Swapping residues in a nanobody against a Thermonema CRISPR-associated protein

The surface this nanobody covers on its target, a CRISPR-associated protein from Thermonema, is formed by two helical stretches and the loops beside them, with small alanines lying among longer polar and charged side chains. Nothing here has been tested at the bench: the structures and all changes in binding are a model's predictions.

The target sequence: MSGQVYKKCLINLSNHPFEGWGEAQKQAAIREFGAVEDLPFPEIPPQWGIEEVNRLAEEMTQQIVERQPLALHLAGEFTFCYQLVKRLEAAGIRCVVATSRRMVQQLADNRKEVRFEFVRFRDYYSLK

The starting nanobody: EVQLVESGGGLVQPGGSLRLSCAASGRIDDDFIMAWFRQAPGQEREFVAGIALKIGATLYADSVRGRFTNSRDNSKNTLYLQMNSLRAEDTAVYYCAARRVRGRPINSPPEDYDYWGQGTLVTVSS

Folding the sequences together gives this model.
Amino acid sequence: MSGQVYKKCLINLSNHPFEGWGEAQKQAAIREFGAVEDLPFPEIPPQWGIEEVNRLAEEMTQQIVERQPLALHLAGEFTFCYQLVKRLEAAGIRCVVATSRRMVQQLADNRKEVRFEFVRFRDYYSLK
Amino acid sequence: EVQLVESGGGLVQPGGSLRLSCAASGRIDDDFIMAWFRQAPGQEREFVAGIALKIGATLYADSVRGRFTNSRDNSKNTLYLQMNSLRAEDTAVYYCAARRVRGRPINSPPEDYDYWGQGTLVTVSS
């Protein structure tokens, strides 16, 4: 009998739900992590100081640890993300973020089309 | 290089409480996960509770959530498992274990743990 069984999934903690991801990014996530579950990115009021950010990061850390994901995809407000990654690293939870290449296509009449192509999930910190 | 010694096991009635201790010595720092595992007769070792030392984040097996609490005494480098509302199915040998974090989650399998105590028997019986 095993101890606690954890889900083999990527938790998406960002403001971009899985349903709205481009097909390449969806396929990459499924291939590497099996499944994706959304967790809405919390509001980080601009008037907060570091103590409020830390308190929220601490609370979120415990929630994520209890869910035991295969990894956390994390994108959003910089100070919260930094604090959360630091804590999750100490608990052995892998953190990643999608990277994109900015593609600019010059159209006729001086117009431009700008789009972003998914490249990879990059680790926030080195795994050992 | 890390030694773990459990104590506090014994015989207790259903509904009772026990507090297990795990004294750690040697080169243990905050880059460690410490956990309790248990093994009932005829069964494999199973994760009970664990704590990431650097941040105090804790994880419990579903079967003990709400009844068992991990805590530690930094001054004595000791991990405690407070076991309340004990049931017959909690009967097992309880082991303290430790490993470095190394990118593996708190409830990783027993094979990921490098240091083990000798175990302390808990018997829950009328």

Numbering runs sequentially along each chain and follows no antibody scheme. Each trial makes a swap in the template, meaning the best binder so far.

Trial 1 is D31->Y in CDR1, where the aspartate has no lasting contact with the target. Computed binding goes down. The tyrosine finds no partner either, so the contacts do not explain the loss.

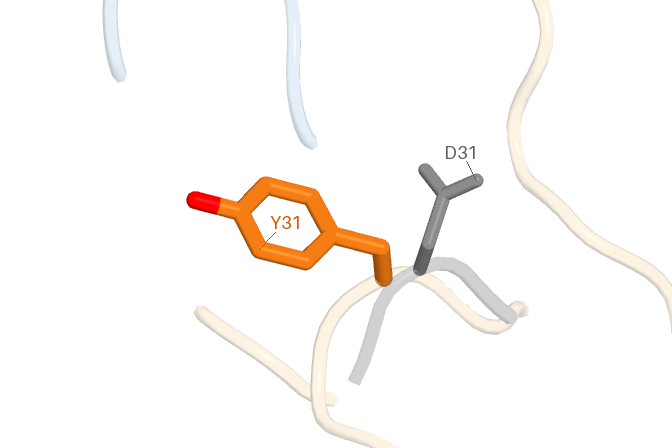
D31->Y, with the old side chain gray and the new one orange; target residues, blue in the close-ups, are too distant to appear here. Each close-up shows one of several predicted models, with close polar atoms joined by dashes; the discussion ignores those that don't recur across predictions.

Trial 2, P105->D, replaces a CDR3 proline that grazes target Q68, A91, G92 and I93. The result is a drop in computed binding. The aspartate forms a hydrogen bond with target G92, backbone to backbone, but this may not repay the loss of proline's rigidity or the cost of partly burying a charge.

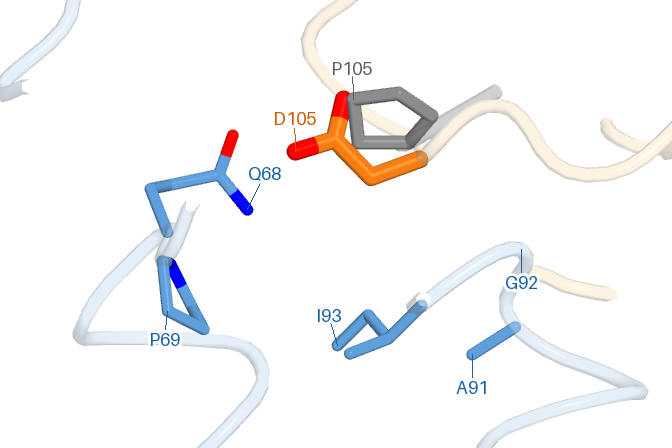
P105->D beside target Q68, P69, A91, G92 and I93.

In trial 3, I55->N changes a CDR2 isoleucine that rests against target R87 and A90. Computed binding falls. Asparagine hydrogen-bonds to the backbone of R87 but gives up the packing, which suggests that nonpolar contact is worth more on this helix.

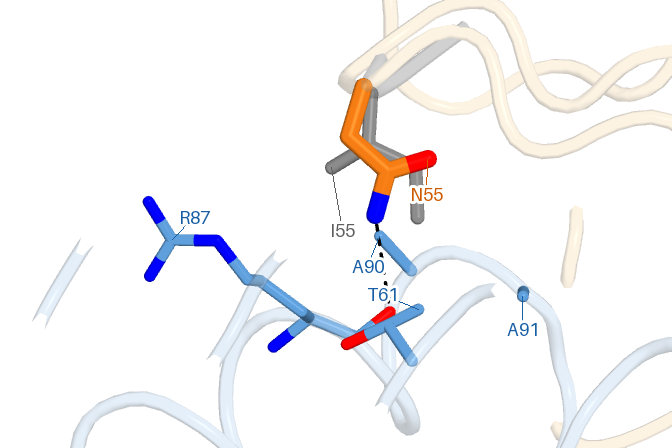
I55->N with target T61, R87, A90 and A91.

Trial 4 makes R102->Y in CDR3, where the arginine only brushes target K128. Computed binding stays about level. The tyrosine has no steady partner, so neither residue seems to contribute much, and the template keeps arginine.

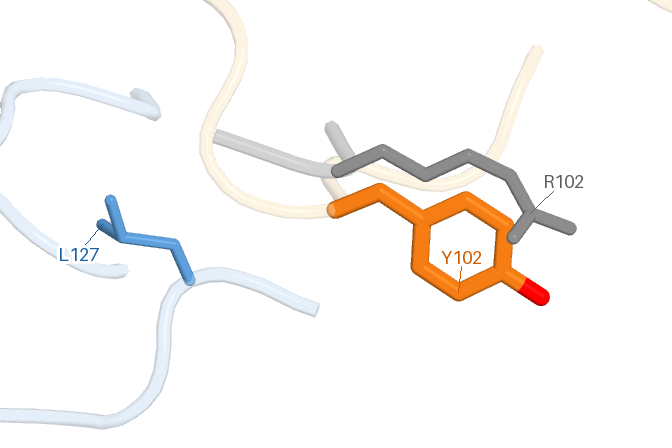
R102->Y near target L127.

Trial 5 is T58->I, at a CDR2 position with a backbone hydrogen bond to target Q62. There is little change in computed binding, and threonine stays. The bond persists with isoleucine, as is reasonable for a main-chain interaction.

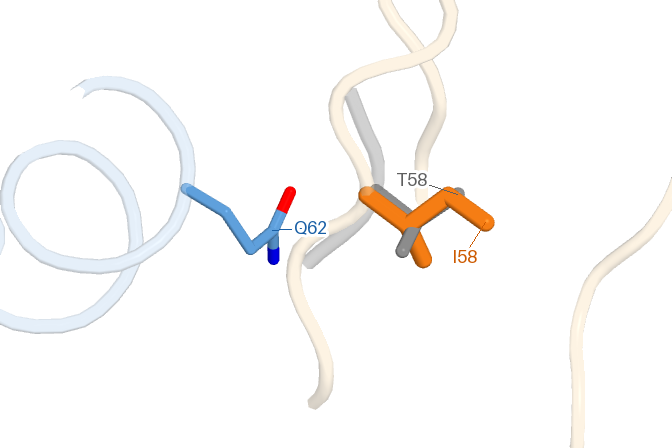
T58->I next to target Q62.

Trial 6, I106->L, alters a CDR3 isoleucine in glancing contact with target V65, Q68 and A91. Computed binding goes up, and L106 enters the template. The leucine settles against A91. The two residues are equal in size, so the likely gain is in shape: moving the branch one carbon outward may let the side chain fit the end of the helix.

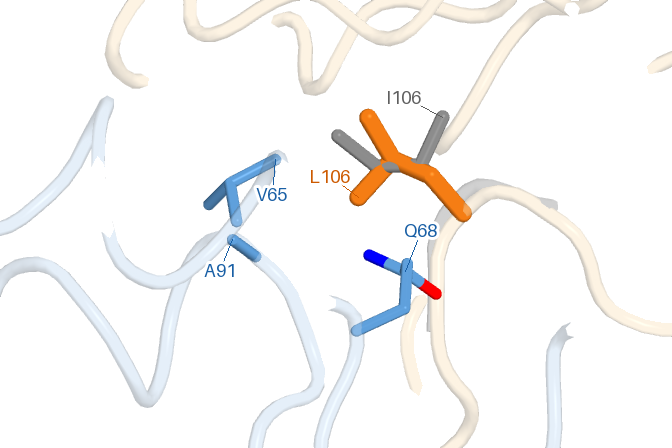
I106->L among target V65, Q68 and A91.

Trial 7 makes R104->Q in CDR3, where the arginine lightly touches target A91 and G92. This sends computed binding down. Glutamine skims the same residues and target Y6, while binder P105 gains packing against Y6. These contacts offer no clear reason for the decline.

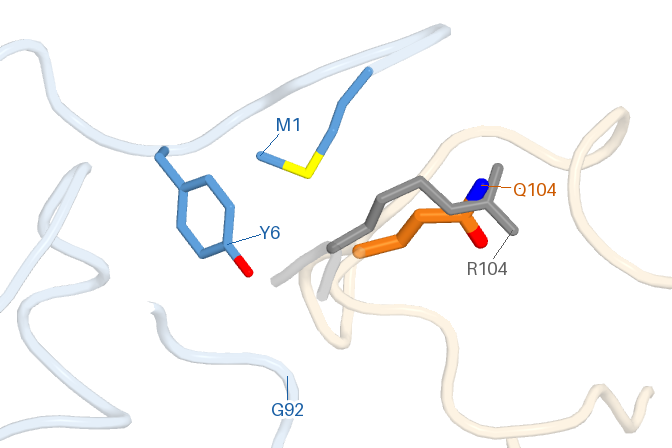
R104->Q with target M1, Y6 and G92.

In trial 8, G103->W replaces a CDR3 glycine that scarcely reaches target G92 and L127. Computed binding rises, and the template takes W103. The tryptophan lies against target G92, R94, Y125, S126 and L127 and hydrogen-bonds to Y125. The nanobody also shifts, with binder P105 coming to rest on target Y6 and binder N107 losing its packing against target Q68. The broad indole ring probably helps by covering loop surface that glycine leaves open, though the shift may contribute too.

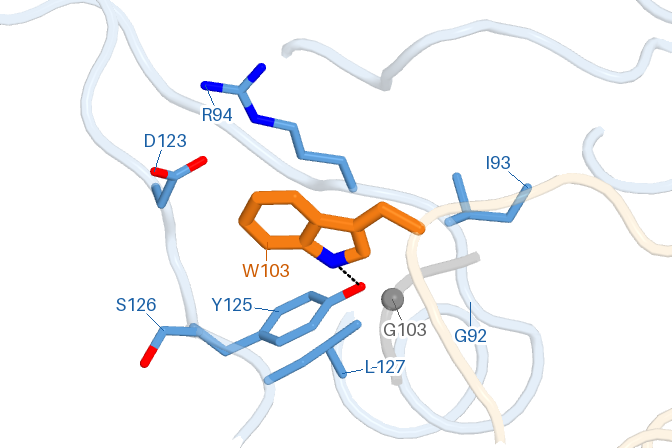
G103->W with target residues including G92, R94, Y125, S126 and L127.

Trial 9 is L59->R in CDR2, where the leucine sits against target E66 and Q68. Computed binding goes down. Arginine keeps contact with E66 and forms a salt bridge to it, but no longer packs against Q68. An exposed salt bridge competes with water and often yields little, so it plausibly cannot make up for leucine's fit.

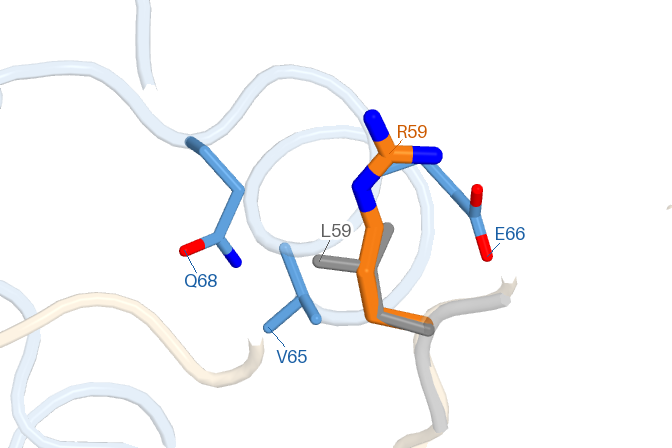
L59->R beside target V65, E66 and Q68.

Trial 10, I55->Y, returns to the CDR2 isoleucine lying on target R87 and A90. Up goes computed binding, and Y55 is carried forward. Tyrosine holds those contacts and extends to target K86. Lysine and arginine have long hydrocarbon stems beneath their charged tips, and an aromatic ring can probably cover more of that surface than isoleucine does.

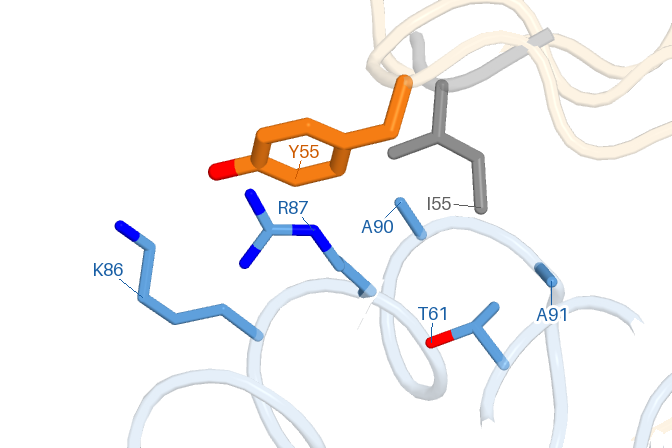
I55->Y with target T61, K86, R87, A90 and A91.

Trial 11 makes Y55->N, replacing the ring that spans target K86, R87 and A90. Computed binding drops. Asparagine again bonds to the R87 backbone and this time packs against A90, but the packing on K86 and R87 is gone, and binder V101 loses its hold on A90. As in trial 3, a small polar residue appears to be a poor substitute for broad contact.

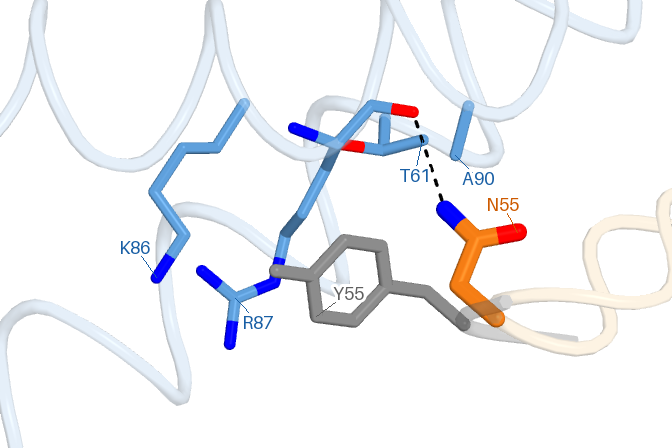
Y55->N with target T61, K86, R87 and A90.

Trial 12 is D31->Q, at the CDR1 aspartate that still lacks a steady target partner. Computed binding is essentially unchanged, so aspartate remains. Glutamine makes no lasting contact either. Since it also removes the negative charge, charge loss alone is unlikely to explain the tyrosine result in trial 1.

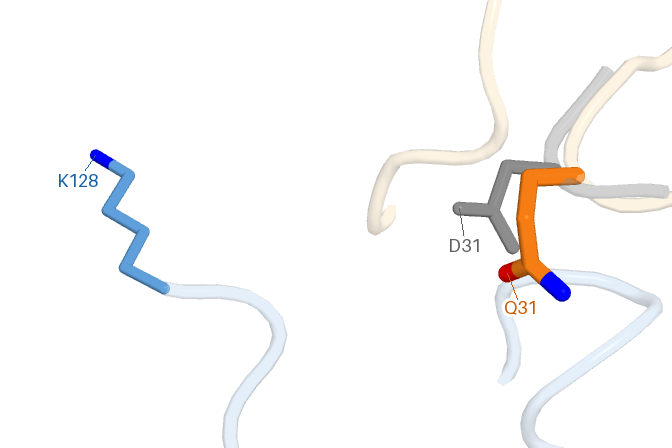
D31->Q with target K128.

In trial 13, T58->S trims the CDR2 threonine that has the backbone hydrogen bond to target Q62. Computed binding holds roughly steady, and the swap is not kept. The bond survives, while elsewhere binder W103 firms up against target G92 and binder P105 eases off target Q68. With threonine, isoleucine and serine faring alike, the side chain seems to matter little.

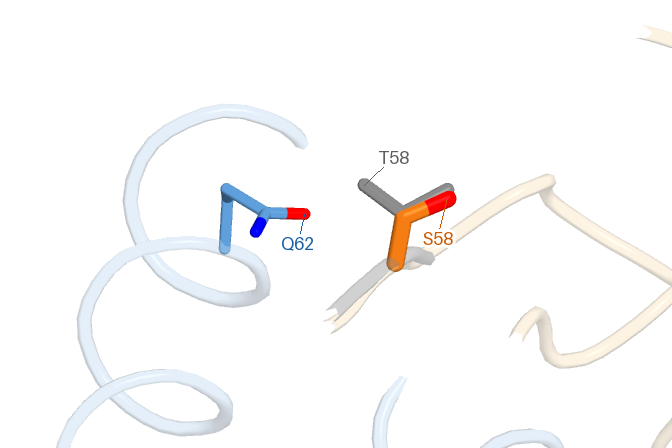
T58->S next to target Q62.

Trial 14, L59->K, revisits the CDR2 leucine against target E66 and Q68. Computed binding goes down sharply. The model cannot place this nanobody on the target with confidence, so there are no new contacts to interpret. Together with trial 9, this suggests that a long, positively charged residue suits the position poorly, though it leaves open why lysine costs so much more than arginine.

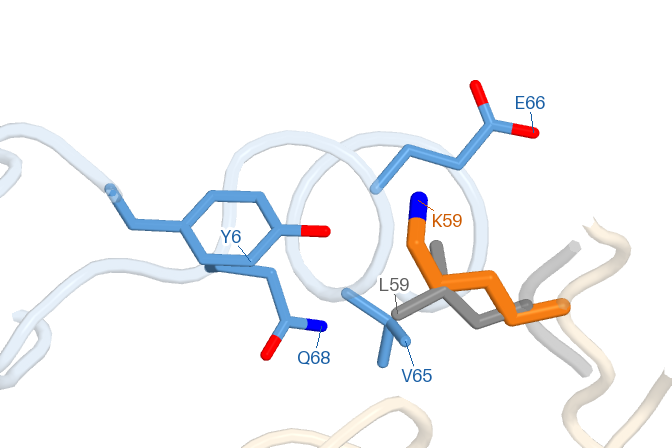
L59->K with target Y6, V65, E66 and Q68.

Trial 15 is A52->V, enlarging a CDR2 alanine that lies against target A91. Computed binding declines. Valine contacts both A90 and A91 on the target, but binder Y55 loses its packing on target K86, and a salt bridge between binder framework residue R65 and target E66 disappears. The added bulk may nudge the surfaces apart, costing more elsewhere than it gains locally.

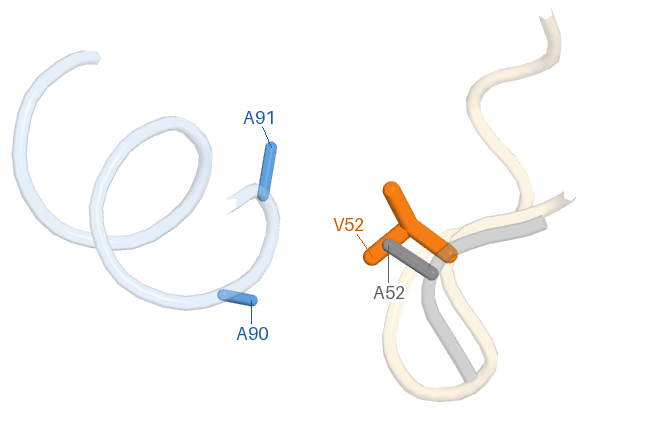
A52->V facing target A90 and A91.

The best design overall is the template from trial 10, carrying I55->Y/G103->W/I106->L. Its computed binding is far above that of the starting nanobody, and its interface is predicted with confidence.

Its sequence: EVQLVESGGGLVQPGGSLRLSCAASGRIDDDFIMAWFRQAPGQEREFVAGIALKYGATLYADSVRGRFTNSRDNSKNTLYLQMNSLRAEDTAVYYCAARRVRWRPLNSPPEDYDYWGQGTLVTVSS

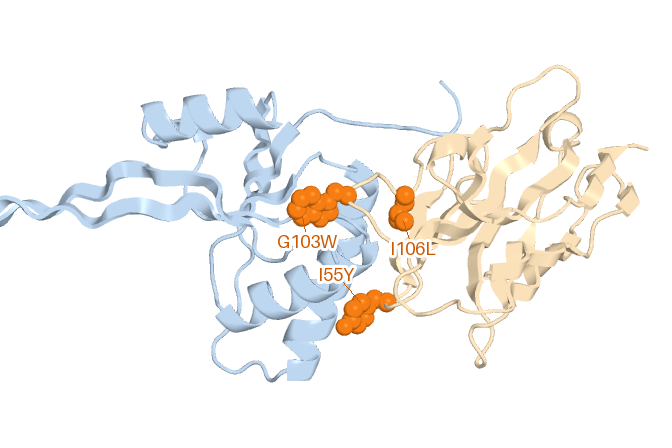
The whole final complex, with the target pale blue, the binder pale orange and the side chains from I55->Y/G103->W/I106->L as orange spheres.

What the predictions favor on this target is well-fitted packing from CDR2 and CDR3. On the helix bearing target K86, R87, A90 and A91, that means an aromatic ring at binder position 55 and a small residue at 52, with binder K54 and V101 also resting on A90. The loop surface at target R94, Y125 and L127 favors a large aromatic able to hydrogen-bond, supplied by binder W103. Leucine is the preferred residue among those tried at binder positions 59 and 106, and proline at 105 sits against target Y6 and Q68.

Polar contacts surround this core in the final model. Backbone hydrogen bonds link binder R45 to target S2, T58 to Q62, L106 to Q68 and N107 to Q4, and binder R65 pairs with target E66. For L106, that bond is the steady contact in the final structure, in place of its earlier packing on A91. The swaps tried at binder positions 31, 58 and 102 bring no predicted gain, and arginine does better than glutamine at 104. The predictions argue against extra bulk at 52, positive charge at 59, and trading the ring at 55 or 105 for a small polar residue, even when that adds a hydrogen bond.